# Changing a minibinder against glutathione peroxidase

Target, glutathione peroxidase: MVVCRVTQRFGALGAAFVALRLLSTTRVMACSANQGDPKTATSVYDFTVNDIKGQPVSMEKYRGHPLIIVNVASKCGYTAQHYKELNELYDEFGESKGLRILAFPCDQFAHQEPGTNEEIECSIRDRKVMFDLFEKVDVNGKTAHPLFEYLKNKQKGTLFDFIKWNFTKFIIDKEGQPAERHGPSTSPQEMKKNLEKFF

Starting binder: DAEERRRLKAELIRQIRQGIREVQKKERKLDKSGSKDKKKYKKIDEALEFYRNLLNAVQNYKEEDGNMDFEEQLKMVREAMKEEAKL

Structure prediction before any mutation:
């Protein structure tokens, strides 16, 4: 594992101190300092993501909450229905059942989310969306955010392992385990009975 | 350049259409056999949904809307065609 060091410059830095720090901190610090490791993670709570304003958010914030994690796009035929119905689920279950909805803009599917994070935030908030927004990420390929690699490993598609389109929804149980995966043709209201199993 | 982008877009559309034809061929074969394999039909539906969403988006795409990476879309189509071949 490549070492991501935070080192202090003393005149007293010895090889023994460096070796001990490398052994104890390298295994903790390398990938997990900012994002998490999909190969060793035991739940979604092991990951860090950036919110839509670029601020790091530990997924520990969501511990104990049933979650919907969804990749979104503004220029998609599914956009209007999905935002409307996700808002409806959040209004109904956000306070009463602790539901949290985490929306991740993604431009990988036919370039349907091209704007900056600021432009995307404005567009989404103009739709009266009240749930949580995150920084634009990739969900497939070498540049995929580790959280989405973890989700794909735990909830594979029927035919494809990769996320196949905008508005793929993952239901996460209250223990942080990815429990279900639903494609764009399953609307949030159609998903409601499935979601209720995890309250 | 512009000519290369036109070639890549045309190739992408050709590959998507070929993927649709191959999946439809498999669907017709299942229909004729009287198959009740719900899992295979669900896989067919997922493949067609993917191809049709992408075809529609590519055909409606305008260069003034930004720089779609046709090579990345083509990689995704080729991966999908590999998986559908297993049906």
């Amino acid at each position: 594992m490549v070492v991501c060091r935070v080192t202090q410059r003393f005149g007293a830095l010895g090889a023994a101190f460096v070796a001990l720090r490398l052994l104890s901190t390298t295994r903790v610090m390398a990938c997990s300092a900012n994002q998490g490791d999909p190969k060793t993670a035991t739940s979604v709570y092991d990951f860090t993501v950036n919110d839509i304003k670029g601020q790091p958010v530990s997924m520990e914030k969501y511990r104990g909450h049933p979650l919907i994690i969804v990749n979104v796009a503004s220029k998609c035929g599914y956009t209007a229905q999905h935002y409307k119905e996700l808002n409806e689920l959040y209004d109904e279950f956000g306070e009463s059942k602790g539901l949290r909805i985490l929306a991740f803009p993604c431009d990988q599917f036919a370039h349907q989310e091209p704007g900056t994070n600021e432009e995307i935030e404005c567009s989404i908030r103009d739709r009266k969306v009240m749930f949580d927004l995150f920084e634009k990420v990739d969900v497939n390929g070498k540049t995929a955010h580790p959280l989405f690699e973890y989700l794909k490993n735990k909830q594979k598609g029927t035919l494809f392992d990769f996320i196949k389109w905008n508005f793929t929804k993952f239901i996460i149980d209250k223990e942080g385990q990815p429990a279900e995966r639903h494609g764009p043709s399953t609307s949030p209201q159609e998903m409601k009975k499935n979601l209720e199993k995890f309250f | 350049d512009a000519e290369e982008r036109r070639r890549l877009k045309a190739e992408l559309i050709r590959q998507i259409r070929q993927g649709i034809r191959e999946v439809q061929k498999k669907e017709r074969k299942l229909d004729k056999s009287g198959s009740k394999d719900k899992k295979k039909y669900k896989k067919i539906d997922e493949a067609l949904e993917f191809y049709r969403n992408l075809l529609n988006a590519v055909q409606n795409y305008k260069e003034e809307d930004g720089n779609m990476d046709f090579e990345e879309q083509l990689k995704m189509v080729r991966e999908a065609m590999k998986e559908e071949a297993k049906l």

The structures and binding effects described here may be plausible, but all are computed and none is measured.

## E46D and E84M

Does predicted binding drop with E46D and E84M? No, it holds steady, so the starting binder remains the parent, the best design so far.

On helix 2, the shorter D46 trades hydrogen bonds to the backbone of target T158 and L159 for a salt bridge with target K164. On helix 3, M84 settles against target L159, while binder F50 and L87 lose their packing with target F160 and L159, respectively. Gains and losses may cancel.

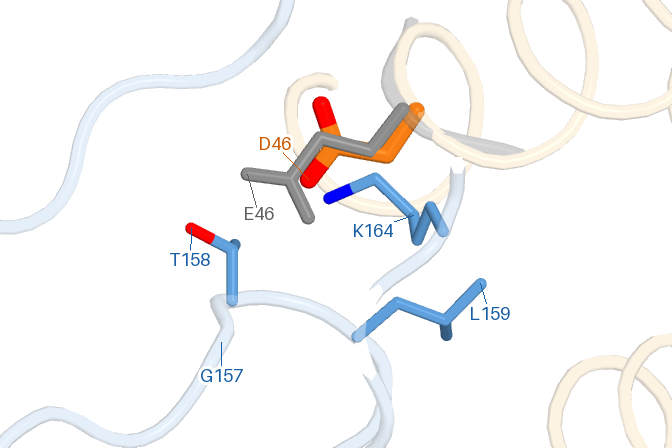
E46D, with the old side chain gray, the new one orange, and target G157, T158, L159 and K164 blue. Throughout, dashed lines are the polar contacts of just the one model drawn; a bond that most other predictions lack is treated as absent in the text.

## E46L and D65R

Should we expect E46L and D65R to boost binding? No, expect a steep decline.

Leucine cannot make the hydrogen bonds that E46 forms with the target backbone, and D65R reverses a loop charge near target H111 and P114. Either could matter, but the variant cannot be placed reliably, so its contacts are unknown.

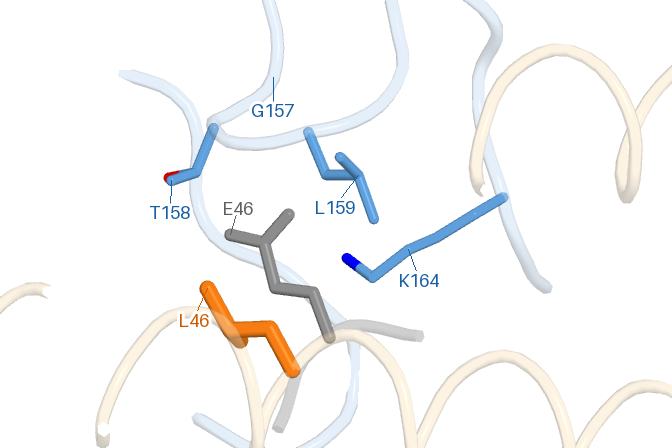
E46L overlaid on the parent's pose, beside target T158, L159 and K164.

## K43V, N53V and A80W

True or false: K43V, N53V and A80W would favor binding. False; they are predicted to disfavor it strongly.

In the parent, K43 lies against target T158 and L159, N53 against target Y78 and W165, and A80 against target F160. The new pose is uncertain. The valines remove polar groups from helix 2, and tryptophan may crowd the interface on helix 3.

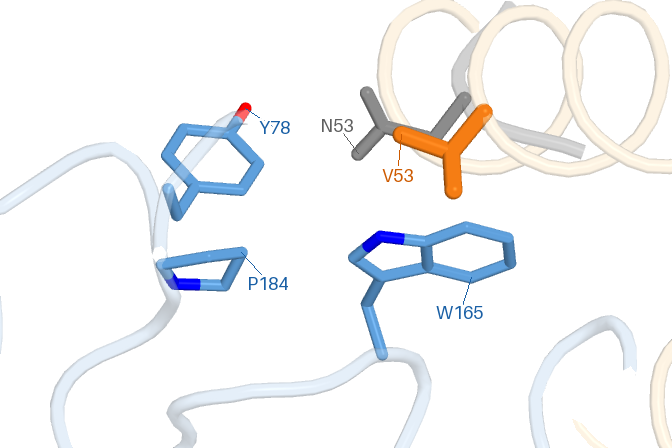
N53V overlaid on the parent's pose, beside target Y78, W165 and P184.

## K39T, A47F and N53Y

What do K39T, A47F and N53Y do to complex formation? It is predicted to be heavily disfavored.

All lie on helix 2, where K39 only grazes target T158, and A47 target L159 and F160. No dependable pose emerges. Aromatic rings may be too large at position 47, or at 53 beside target Y78 and W165.

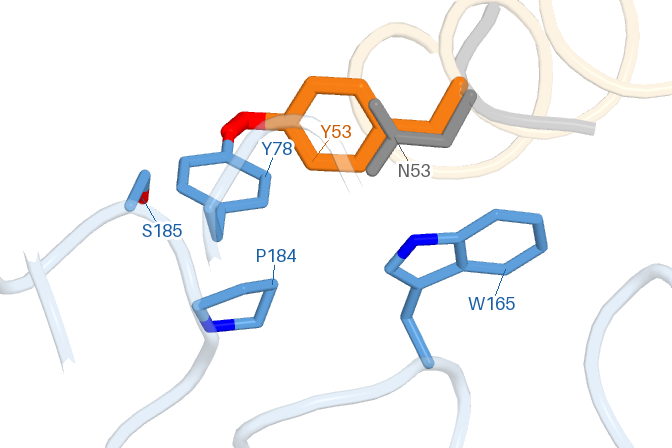
N53Y with target Y78, W165, P184 and S185.

## N67E, M68I and L74F

Do N67E, M68I and L74F improve binding? Yes, in the prediction, and this variant becomes the parent.

The changed residues' own contacts do not explain it. In the loop, position 67 still only brushes target H111 and I68 loosens against target A110 and H111; position 74, on helix 3, still lacks a lasting contact. Elsewhere, binder E46 gains a hydrogen bond to the backbone of target F160, E72 gains one to target Q108, and D65 meets target K75, although E49 loses its bond to the backbone of target S185. The binder may be seated differently.

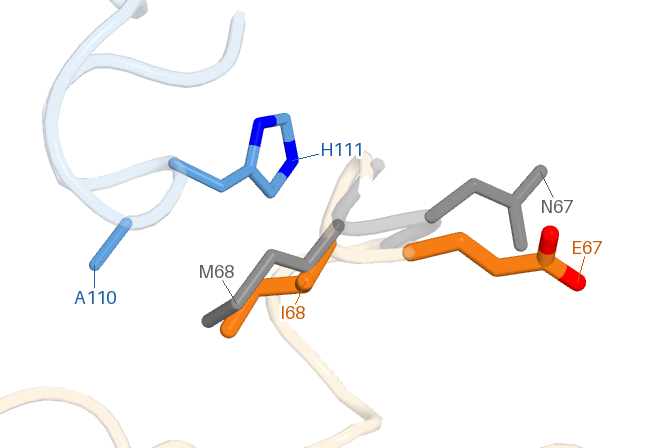
M68I and N67E with target A110 and H111.

## E72Q, E79L and A80V

Keep, cut or indifferent on E72Q, E79L and A80V? Cut; predicted binding worsens.

On helix 3, Q72 still touches target Q108 but loses the hydrogen bond. L79 packs more closely with target F162, and V80 stays against target F160. Meanwhile, binder E46 loses its bond to target F160, and F50 parts from target F160 and K164. The added hydrophobic bulk may unsettle helix 2.

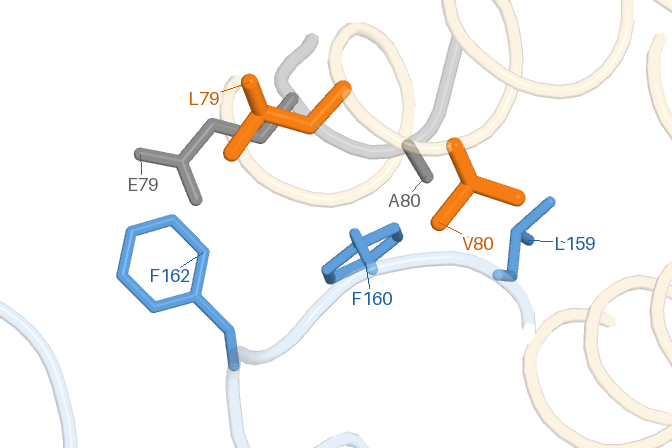
A80V and E79L with target L159, F160 and F162.

## A47N and E49D

Judge the A47N and E49D variant: does binding drop? No, it is predicted to climb, making this the new parent.

On helix 2, N47 hydrogen-bonds to target K164, which alanine's methyl group cannot do, while the shorter D49 loses a hydrogen bond to target S185. Binder E83 gains a salt bridge with target K164 and joins M76 against target F162. These gains seem to outweigh lost contacts with target T158, though neither change is tested alone.

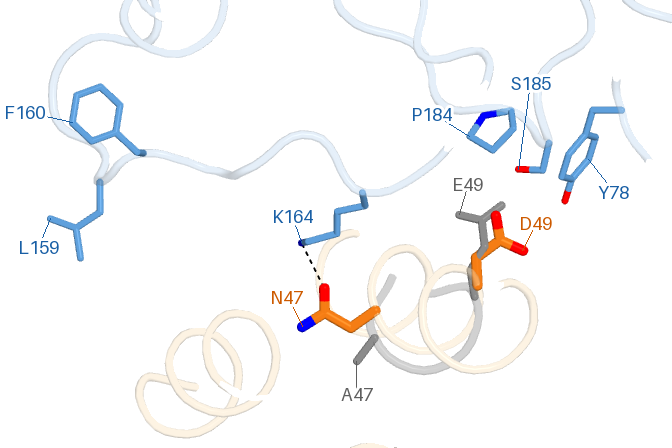
E49D and A47N with target L159, F160, K164 and S185.

## N53R, L54N and Q73L

Is a boost likely from N53R, L54N and Q73L? No, expect binding to fall sharply.

The pose is unresolved, but each change threatens a contact. On helix 2, N53 hydrogen-bonds to target Y78, and L54 offers target W165 a nonpolar surface. On helix 3, Q73 bonds to the backbone of target Q108 and A110, which a leucine side chain cannot do.

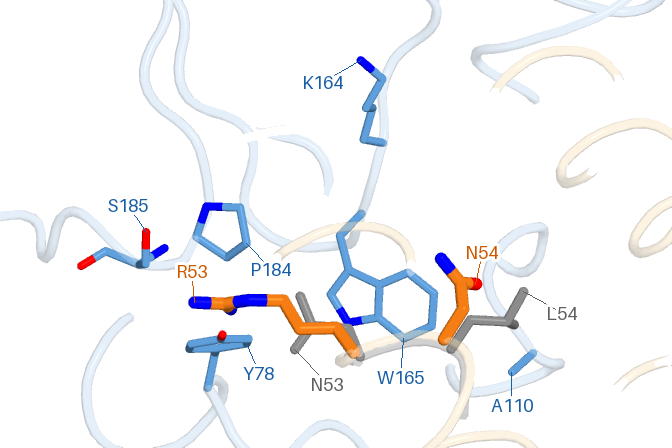
N53R and L54N overlaid on the parent's pose, beside target Y78, A110 and W165.

## A10E, Y61H and M76F

True or false: relative to the parent, A10E, Y61H and M76F would favor binding. True, as modelled, and all three carry forward.

On helix 3, F76 keeps methionine's contacts with target F109 and F162 and also reaches target Q108 and N140; its ring plausibly suits this aromatic patch. In the loop, H61 rests on target H111, where tyrosine has no steady partner. Position 10, on helix 1, stays out of the interface. The credit cannot be divided among them.

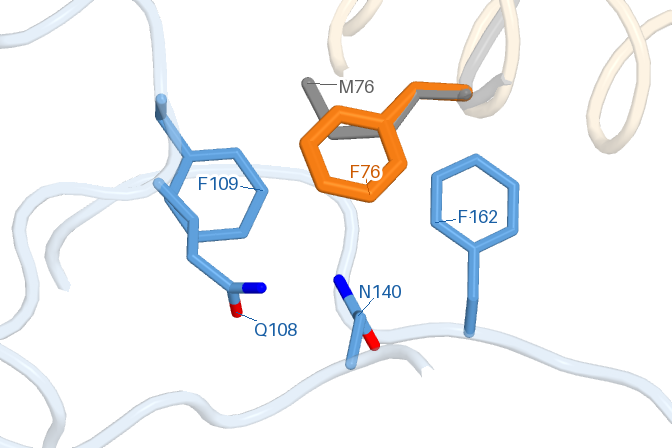
M76F with target Q108, F109, N140 and F162.

## L30A and E72L

How do L30A and E72L affect complex formation? They are predicted to leave it about the same, and the parent stays.

Position 30, on helix 1, has no lasting target contact either way. L72 loses the hydrogen bond to target Q108 but still leans on it, so packing may suffice here.

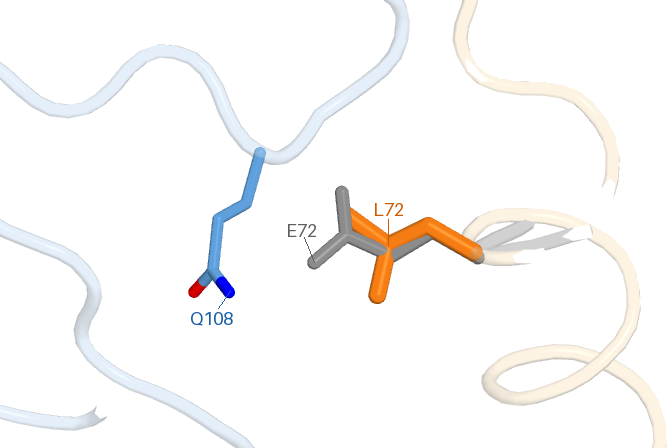
E72L with target Q108.

## D65R, Q73N and K82I

Do D65R, Q73N and K82I improve binding? No, predicted binding is far worse.

The parent's D65 forms a salt bridge with target K75, which arginine would be expected to repel. Asparagine at 73 may fall short of the target backbone, while K82, also on helix 3, has no regular contact to lose. Without a trustworthy pose, these remain inferences.

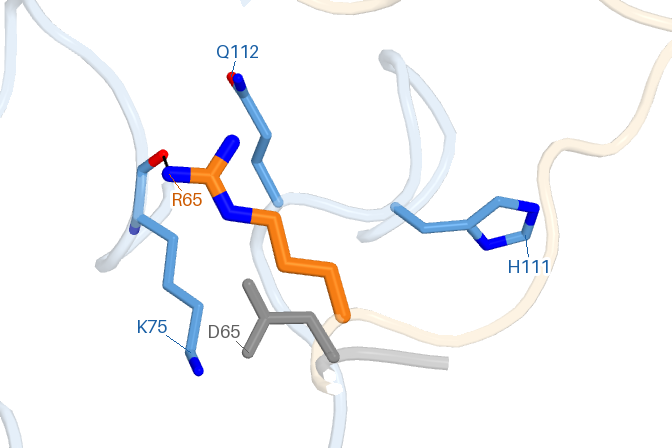
D65R with target K75, H111 and Q112.

## N53L, H61V and E79Y

What is the call on N53L, H61V and E79Y: keep, cut or indifferent? Cut; computed binding worsens greatly.

Leucine is close to asparagine in size but cannot hydrogen-bond to target Y78. Valine removes the ring resting on target H111, and tyrosine adds bulk beside target F162. Any could contribute, as the binder's placement is unclear.

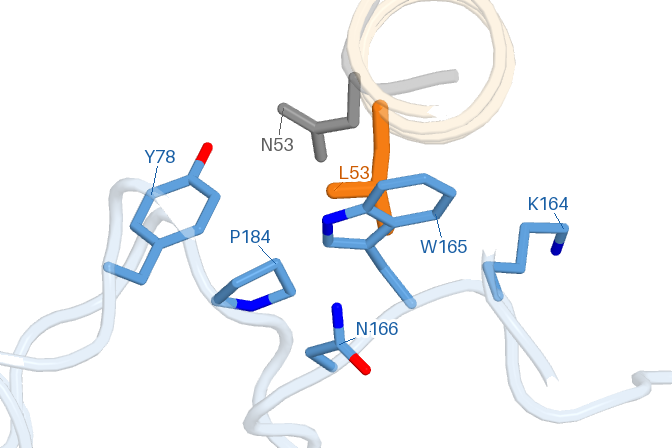
N53L overlaid on the parent's pose, beside target Y78, K164 and W165.

## E72L and K82E

Does binding drop with E72L and K82E? No, it is predicted to hold steady, and the parent is retained.

Again L72 keeps its packing with target Q108 without the hydrogen bond. The charge reversal at 82 is probably tolerated because neither side chain engages the target consistently.

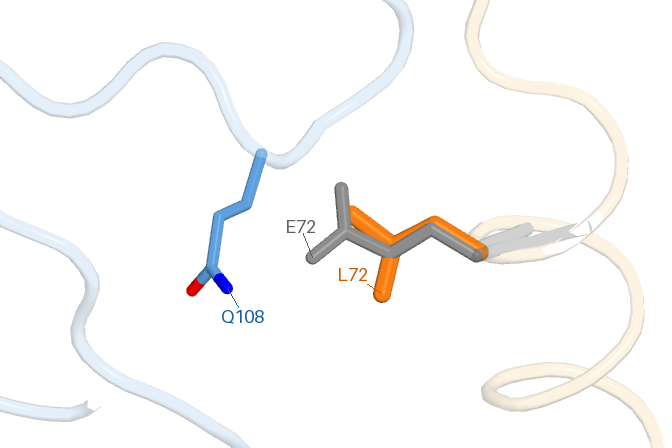
E72L beside target Q108.

## G66E, E72F and E79H

Should we expect G66E, E72F and E79H to boost binding? No, expect a large decline.

The modelling gives no reliable new contacts. G66 only skims target H111, but glycine may permit a loop shape that other residues resist. Rings at 72 and 79 might also fit poorly against target Q108 and F162.

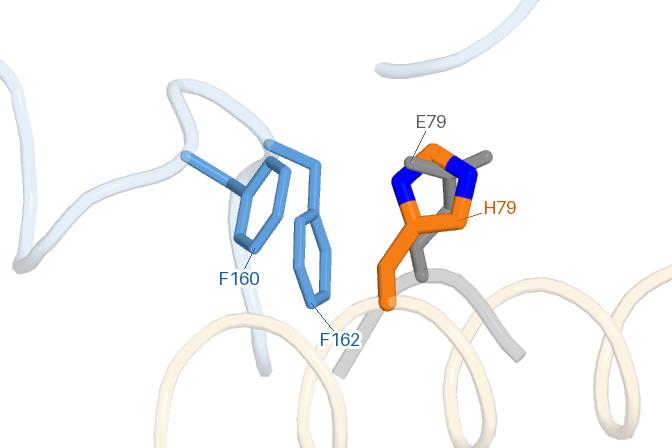
E79H with target F160 and F162.

## D65T, E67S and K86Q

True or false: D65T, E67S and K86Q would favor binding. False; the prediction disfavors them by a wide margin.

In the parent, E67 hardly meets target H111, and K86 on helix 3 has no steady partner. Losing the salt bridge from D65 to target K75 is therefore a plausible cause, though the pose is uncertain and D65T is not isolated.

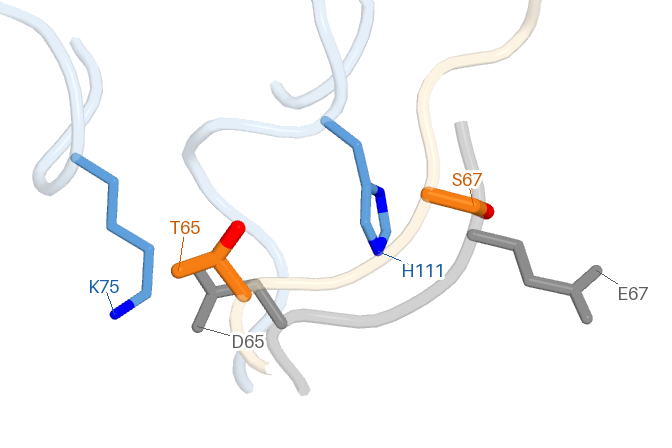
D65T and E67S with target K75 and H111.

## A57L, G66A and E79D

What happens to complex formation with A57L, G66A and E79D? It is predicted to be strongly disfavored.

A57 on helix 2 sits against target W165, perhaps leaving no room for leucine. Alanine may stiffen the loop at 66, and D79 has less reach toward target F162. No convincing pose separates these possibilities.

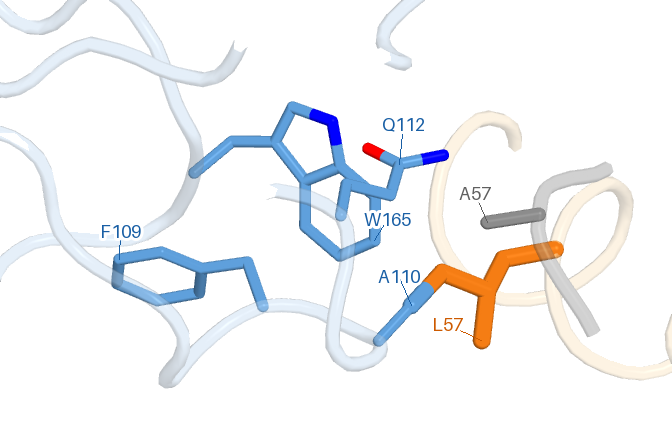
A57L with target F109, A110, Q112 and W165.

## F50S, L54I and H61W

Do F50S, L54I and H61W improve binding? No, they are expected to make it much worse.

Serine removes the helix 2 ring that lies against target F162 and K164. Isoleucine alters the branching beside target W165, and tryptophan may be too large beside target H111. Poorer packing is plausible, but the new arrangement is undetermined.

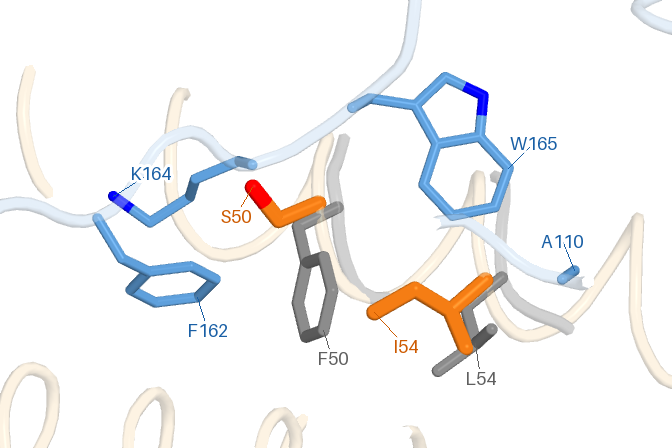
F50S and L54I overlaid on the parent's pose, beside target F162, K164 and W165.

## What the target wants from a binder

The best design carries A10E, A47N, E49D, Y61H, N67E, M68I, L74F and M76F. It has a confidently modelled interface and is predicted to bind far better than the start.

Its sequence: DAEERRRLKEELIRQIRQGIREVQKKERKLDKSGSKDKKKYKKIDENLDFYRNLLNAVQNHKEEDGEIDFEEQFKFVREAMKEEAKL

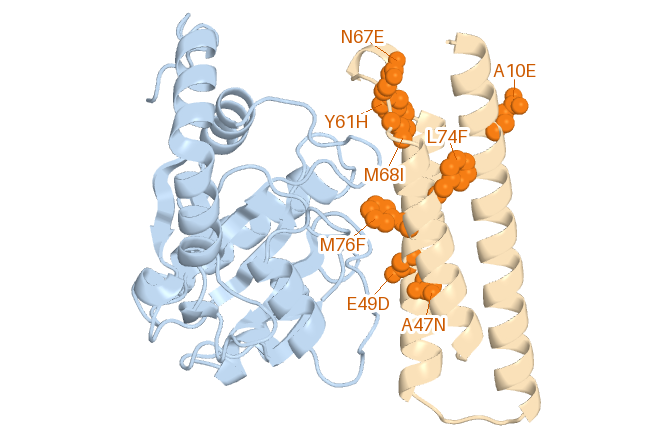
The final complex, with the target pale blue, the binder pale orange and side chains that differ from the start as orange spheres.

The predictions favor nonpolar packing on the target's aromatic residues: binder F76 against target F109 and F162, binder F50 and the small A80 against target F162, and binder L54 and the small A57 against target W165.

Around these, they favor well-matched polar groups. The binder's amides N47, N53 and Q73 hydrogen-bond to target K164, Y78 and the Q108 and A110 backbone, respectively. Its acidic D65 and E83 pair with target K75 and K164, H61 rests on target H111, and in the final model D49 bonds to target S185. Binder position 72 accepts glutamate or leucine.

The predictions argue against replacing binder N53 or Q73, removing the negative charge at 65, giving up G66, enlarging A57 or A80, or shrinking F50. Every variant that alters E79 also fares worse. Each of these warnings comes from changes made in combination, so none is established for a single residue.